The target is an MbtH-like domain-containing protein from Streptomycetaceae.

Target sequence: MTTTSNTTSSNGTGAAGEPLVRVAEFRTDSRYRLVHFKDEGWKPLAPEEFEPEVKHHYPDLDPHDPVRVHWDDRPWQWPTWHPGEA

Starting nanobody, numbered sequentially along the chain: QVQLVESGGGLVQAGGSLRLSCAASGRIFKVIEMGWYRQAPGKQRELVAAISYRGRIEYGDFVKGRFTISRGNAKNTVYLQMNSLSVEDTAVYYCAAEVLTEPPSSGRPPPQPYYWGQGTQVTVSS

Every structure and outcome here reflects how a prediction model sees the interface, and none comes from an experiment.

## Candidate 1: P110→K/Y114→K

Two CDR3 residues become lysine: P110, which lies against target L34 and W42, and Y114, which rests on target P83. The calculation strongly disfavors the pair, so the start remains the working design. The model finds no reliable placement for the nanobody. Flexible, charged side chains probably replace these ring contacts poorly, though either mutation could be responsible.

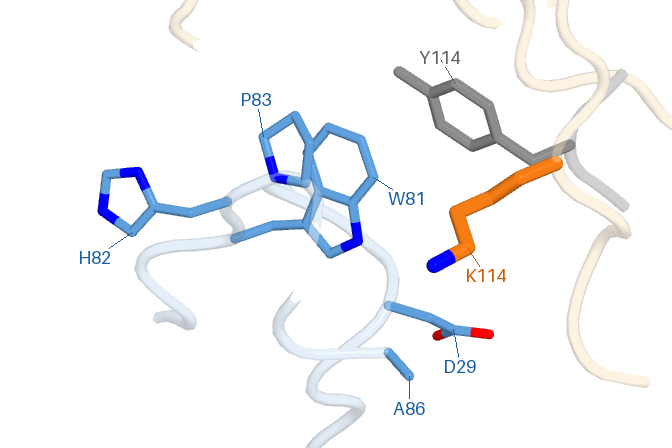
Y114→K near target W81, H82 and P83, with the old side chain gray, the new one orange and target residues blue. In every panel, a dashed line is a polar contact in that particular model; the description keeps to bonds found in a majority of the models.

## Candidate 2: E98→D/P113→G

In CDR3, E98 hydrogen-bonds to target S30, while P113 has no consistent partner. This candidate is more likely to bind, by the model, and becomes the working design. The shorter D98 keeps the hydrogen bond, and G113 grazes target R27. Binder L100 takes over from P110 and Q112 against target L34. A shorter acid and a freer backbone may let the loop settle differently, but their contributions cannot be separated here.

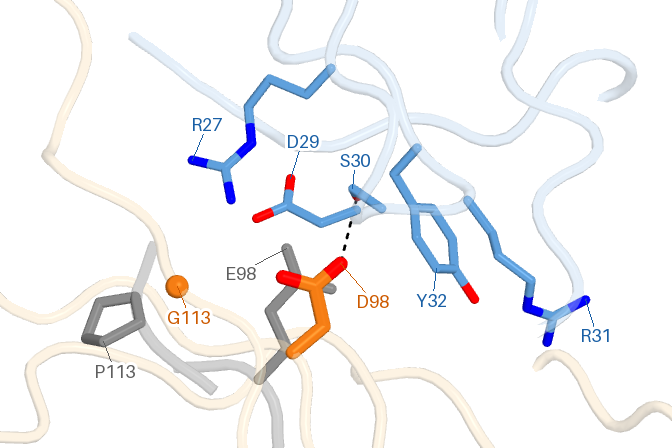
E98→D/P113→G beside target R27, D29 and S30.

## Candidate 3: R56→L/Y114→I

R56 in CDR2 lies against target A46 and forms a salt bridge with target E48, despite the nearby positive charge of target R31. Binder Y114 now rests on target W81. Binding is predicted to be much less likely, and both mutations are dropped. L56 touches target E49, and I114 meets target D29 and P83. Giving up a salt bridge and placing hydrocarbon beside acids plausibly costs more than relieving the repulsion gains.

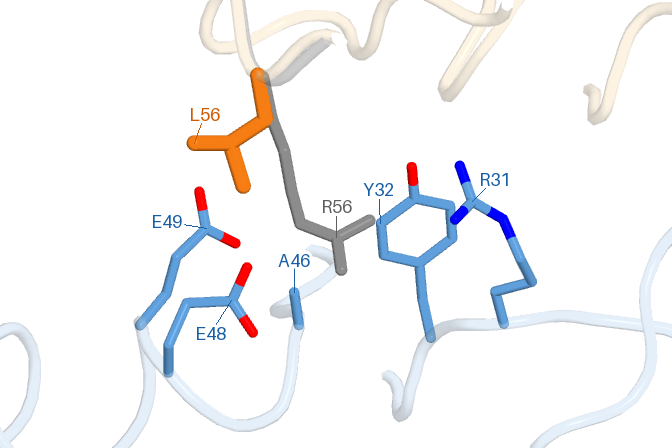
R56→L among target R31, A46, E48 and E49.

## Candidate 4: Y53→S/D98→E

Y53 in CDR2 sits against target P44 and hydrogen-bonds to its backbone, while D98 bonds to target S30. The pair is disfavored by the calculation and set aside. E98 keeps its bond, but S53 hardly reaches the proline, so the missing ring is a likely cost. Binder I32 and L100 also lose their packing, and Q112 loses its backbone bond to target R27.

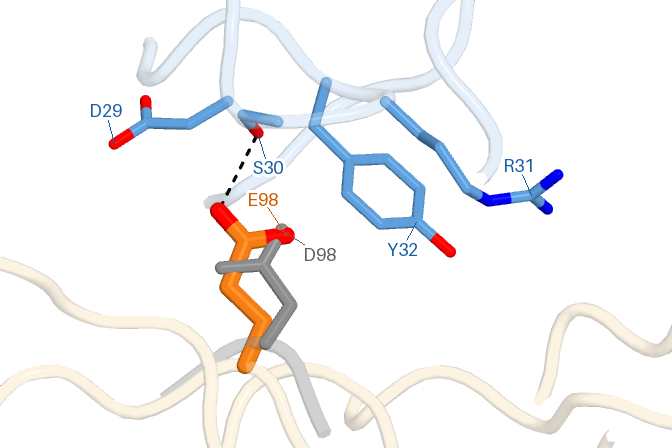
D98→E beside target D29, S30, R31 and Y32.

## Candidate 5: Q112→R/G113→P

Q112 in CDR3 lies along target R27, bonds to it through the backbone and also hydrogen-bonds to target S30. G113 only brushes that arginine. By the model, this candidate is far less likely to bind, and the working design stands. No dependable complex emerges. Adding positive charge beside an arginine while stiffening the adjacent backbone may be more than the loop can accommodate.

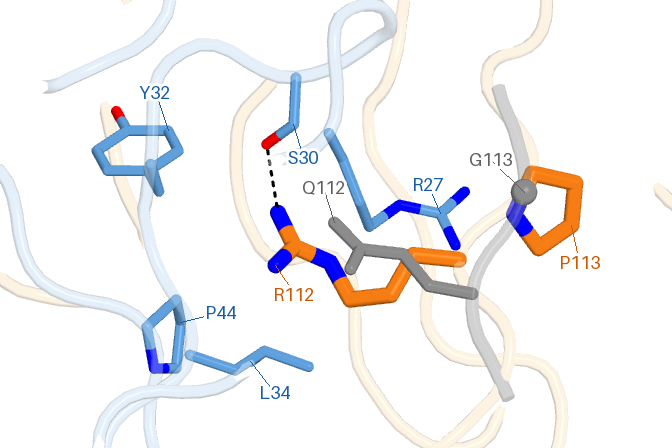
Q112→R/G113→P near target R27, S30 and L34.

## Candidate 6: Q112→R/Y114→V

Arginine again replaces Q112, the partner of target R27 and S30, while valine replaces Y114 at target W81. The calculation strongly disfavors this combination, and it is not kept. R112 retains the S30 bond and touches target L34, but its charge sits close to target R27. V114 meets target D29. Repulsion and the loss of an aromatic contact are both reasonable suspects.

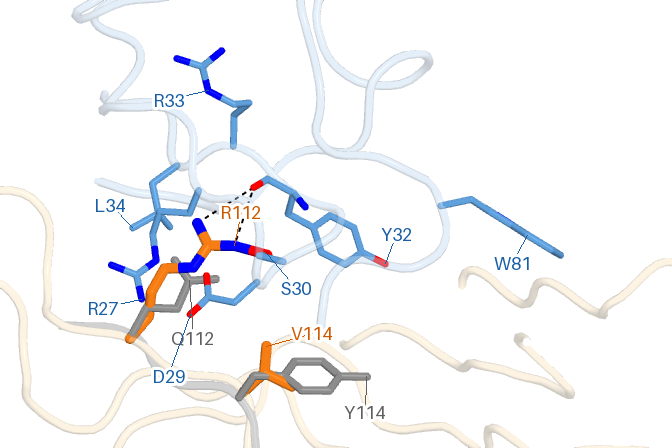
Q112→R/Y114→V with target R27, D29, S30, L34 and W81.

## Candidate 7: P109→R/P110→N

Both CDR3 prolines lie against target W42, and P109 also touches target A24. Their replacement makes binding much less likely in the model, so the prolines stay. The nanobody has no well-defined position. Proline both restrains a loop and offers a nonpolar face to tryptophan, and these polar replacements probably do neither job as well.

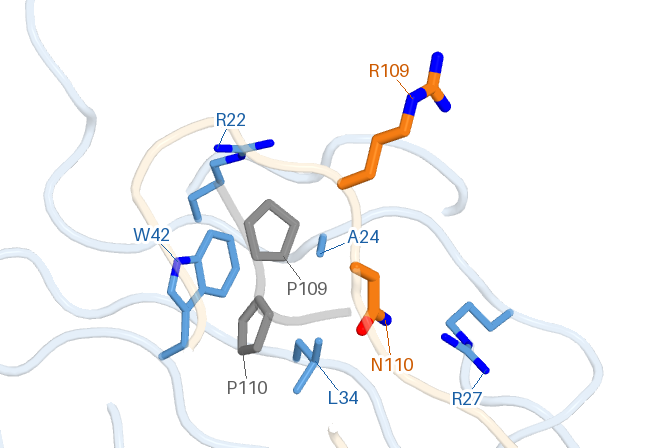
P109→R/P110→N laid onto the earlier design's pose, near target A24, L34 and W42.

## Candidate 8: I32→F/G113→Q

Binder I32, in CDR1, nestles against target Y32 and P44, while G113 skims target R27. The pair is strongly disfavored by the calculation and is discarded. There is no trustworthy structure to inspect. Phenylalanine may be too bulky for this spot, or the loop may miss the freedom of glycine.

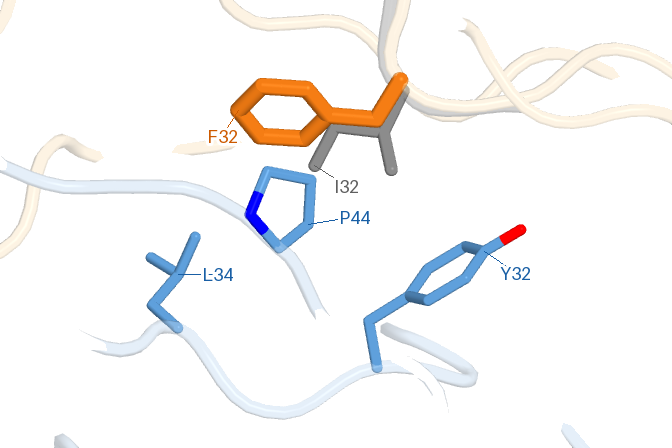
I32→F beside target Y32, L34 and P44.

## Candidate 9: E33→Q/P110→I

E33 in CDR1 forms a salt bridge with target R31 and hydrogen-bonds to target Y32, while P110 contacts target W42. The model rates binding far less likely, leaving the working design unchanged. It cannot place this nanobody with confidence. Glutamine cannot form the salt bridge and isoleucine lacks proline's backbone restraint, so either loss could matter.

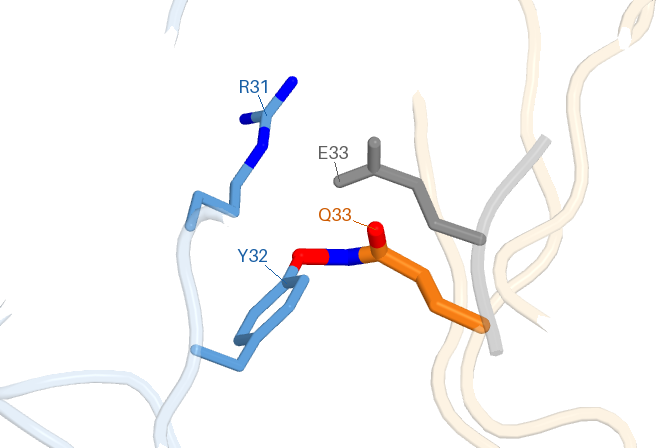
E33→Q next to target R31 and Y32.

## Candidate 10: D98→S/P109→I

D98 supplies a hydrogen bond to target S30, and P109 rests on target A24 and W42. The calculation disfavors the candidate, and neither mutation carries forward. I109 keeps both of the proline's partners, whereas S98 makes no lasting contact, and binder Q112 loses its backbone bond to target R27. Serine may simply be too short to stand in for the acid.

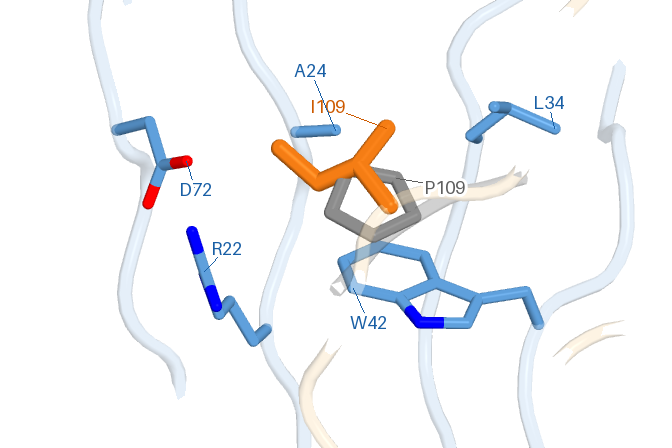
P109→I near target A24, L34 and W42.

## Candidate 11: K30→Q/G107→A

Binder K30, in CDR1, has no regular contact, and G107 in CDR3 makes a backbone hydrogen bond to target R22. Favored by the calculation, this becomes the working design. Q30 just reaches target P44, and A107 preserves the backbone bond. Framework Y37 shifts from target P83 to H82 and G84, and binder L47 joins it at H82, although Q112 loses its backbone bond to target R27. The small local changes do not clearly explain the gain.

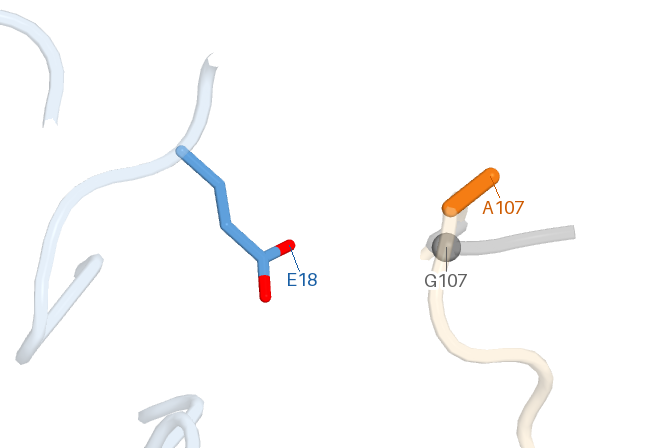
G107→A with target E18.

## Candidate 12: Q30→L/P111→E

Q30 makes only glancing contact with target P44, and P111 in CDR3 has no steady partner. The model finds this candidate more likely to bind, and both mutations join the working design. L30 now packs against target P44, while E111 remains unengaged. Binder Q112 recovers bonds to target R27 and S30, and A107 loses its bond to target R22. Leucine against a nonpolar ring is a plausible benefit, though E111 could act indirectly through the loop.

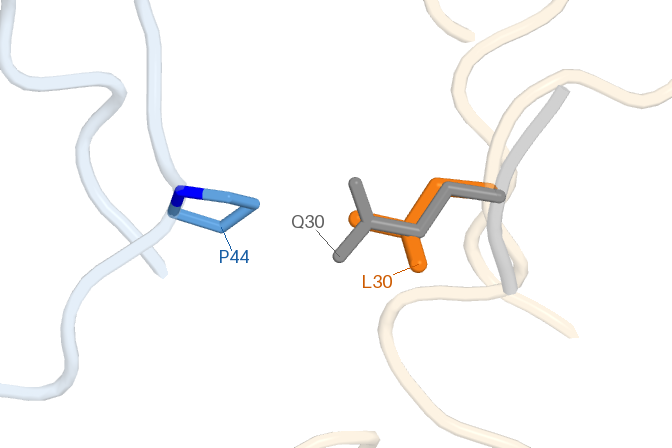
Q30→L beside target P44.

## Candidate 13: Y53→S/D98→E

This pair returns on the updated working design, where Y53 still holds target P44 and D98 contacts target S30. Here it is strongly disfavored by the calculation and is dropped. S53 has no stable contact, and binder Q112 loses its hydrogen bonds to target R27. Because E98 retains its partner, the lost tyrosine looks the likelier cause, but the longer acid may also disturb CDR3.

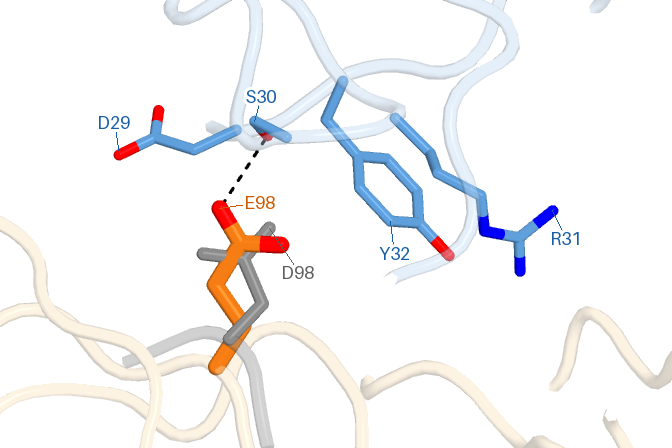
D98→E with target S30 and its neighbors D29, R31 and Y32.

## Candidate 14: S52→L/P109→Y

S52 in CDR2 tucks against target Y32, and P109 against target A24 and W42. Binding is much less likely, by the model, so neither mutation is retained. Y109 keeps those contacts and adds hydrogen bonds to target D72 and the backbone of target E25. However, L52 moves onto target R31, binder L30 leaves target P44, and framework Y37 shifts. The extra bulk may displace the nanobody enough to outweigh the new bonds.

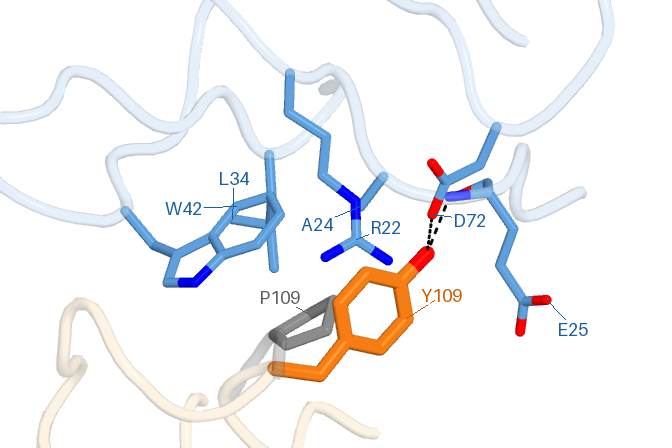
P109→Y among target A24, E25, W42 and D72.

## Candidate 15: D98→K/Y114→F

The charge is reversed at D98, the partner of target S30, and the hydroxyl is removed from Y114, now on target P83. The calculation disfavors the result, and the working design holds. F114 preserves the proline contact. K98 trades target S30 for a salt bridge and a backbone bond with target D29, but approaches target R27. That repulsion and the lost S30 bond may outweigh the new pairing.

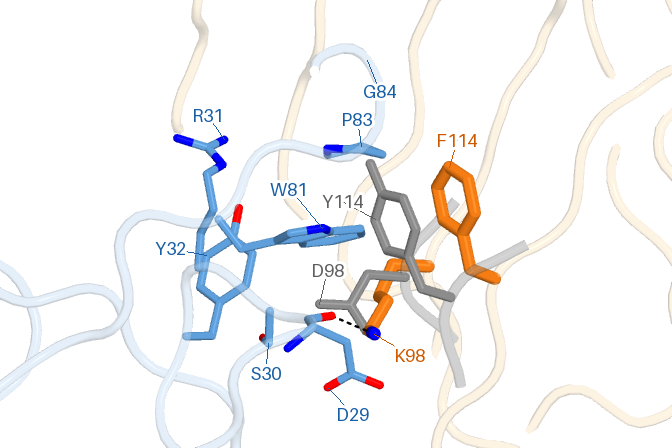
D98→K/Y114→F near target D29, S30 and P83.

## Candidate 16: D98→E/S105→P

D98 bonds to target S30, and S105 in CDR3 makes a backbone hydrogen bond to target W42. This candidate is less likely to bind, by the model, and is not adopted. E98 keeps its contacts, but P105 merely brushes the tryptophan. Proline lacks an amide hydrogen and constrains the backbone, which could explain the missing bond. Binder L100 and Q112 also lose contacts, as in candidate 4, so glutamate may share the blame.

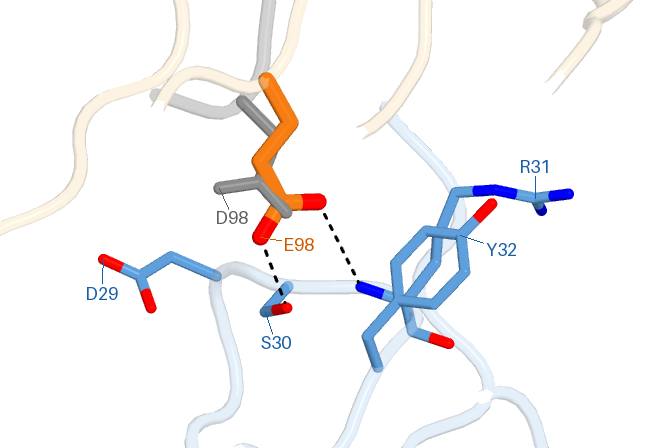
D98→E alongside target D29, S30 and Y32.

## What the predictions favor

The best design is candidate 12, which the calculation strongly favors over the start and models with a confident interface. It carries K30→L/E98→D/G107→A/P111→E/P113→G.

Final sequence: QVQLVESGGGLVQAGGSLRLSCAASGRIFLVIEMGWYRQAPGKQRELVAAISYRGRIEYGDFVKGRFTISRGNAKNTVYLQMNSLSVEDTAVYYCAADVLTEPPSSARPPEQGYYWGQGTQVTVSS

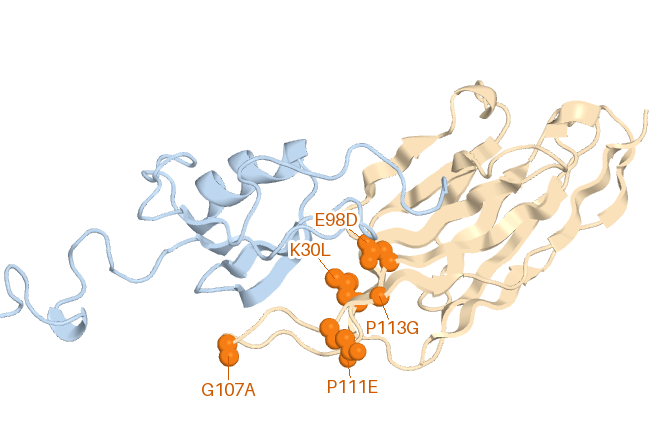
The final complex, with the target pale blue, the binder pale orange and side chains that differ from the start as orange spheres.

Mutations came in pairs, so individual preferences remain inferences. Around target Y32 and P44, the predictions favor snug packing from binder L30, I32, a small S52 and an aromatic Y53. At target L34 and W42 they favor binder L100, prolines at 104, 109 and 110, and backbone hydrogen bonds from 105 and 108.

The favored charges are complementary: binder E33 and E58 lie by target R31 and Y32, while binder R54 and R56 face target E48, E49 and E53. Near target R27 and S30, the preferred combination is a short acid at binder 98, a neutral Q112 and a flexible G113. An aromatic residue at binder 114 joins framework Y37, R45, L47 and W116 along the target's H82–E85 tail.

The predictions argue against positive charge at binder 98 or 112, extra bulk at 32 or 52, proline at 105, and giving up Y53, R56 or the prolines at 109 and 110. Added contacts alone do not make a candidate more likely to bind in the model.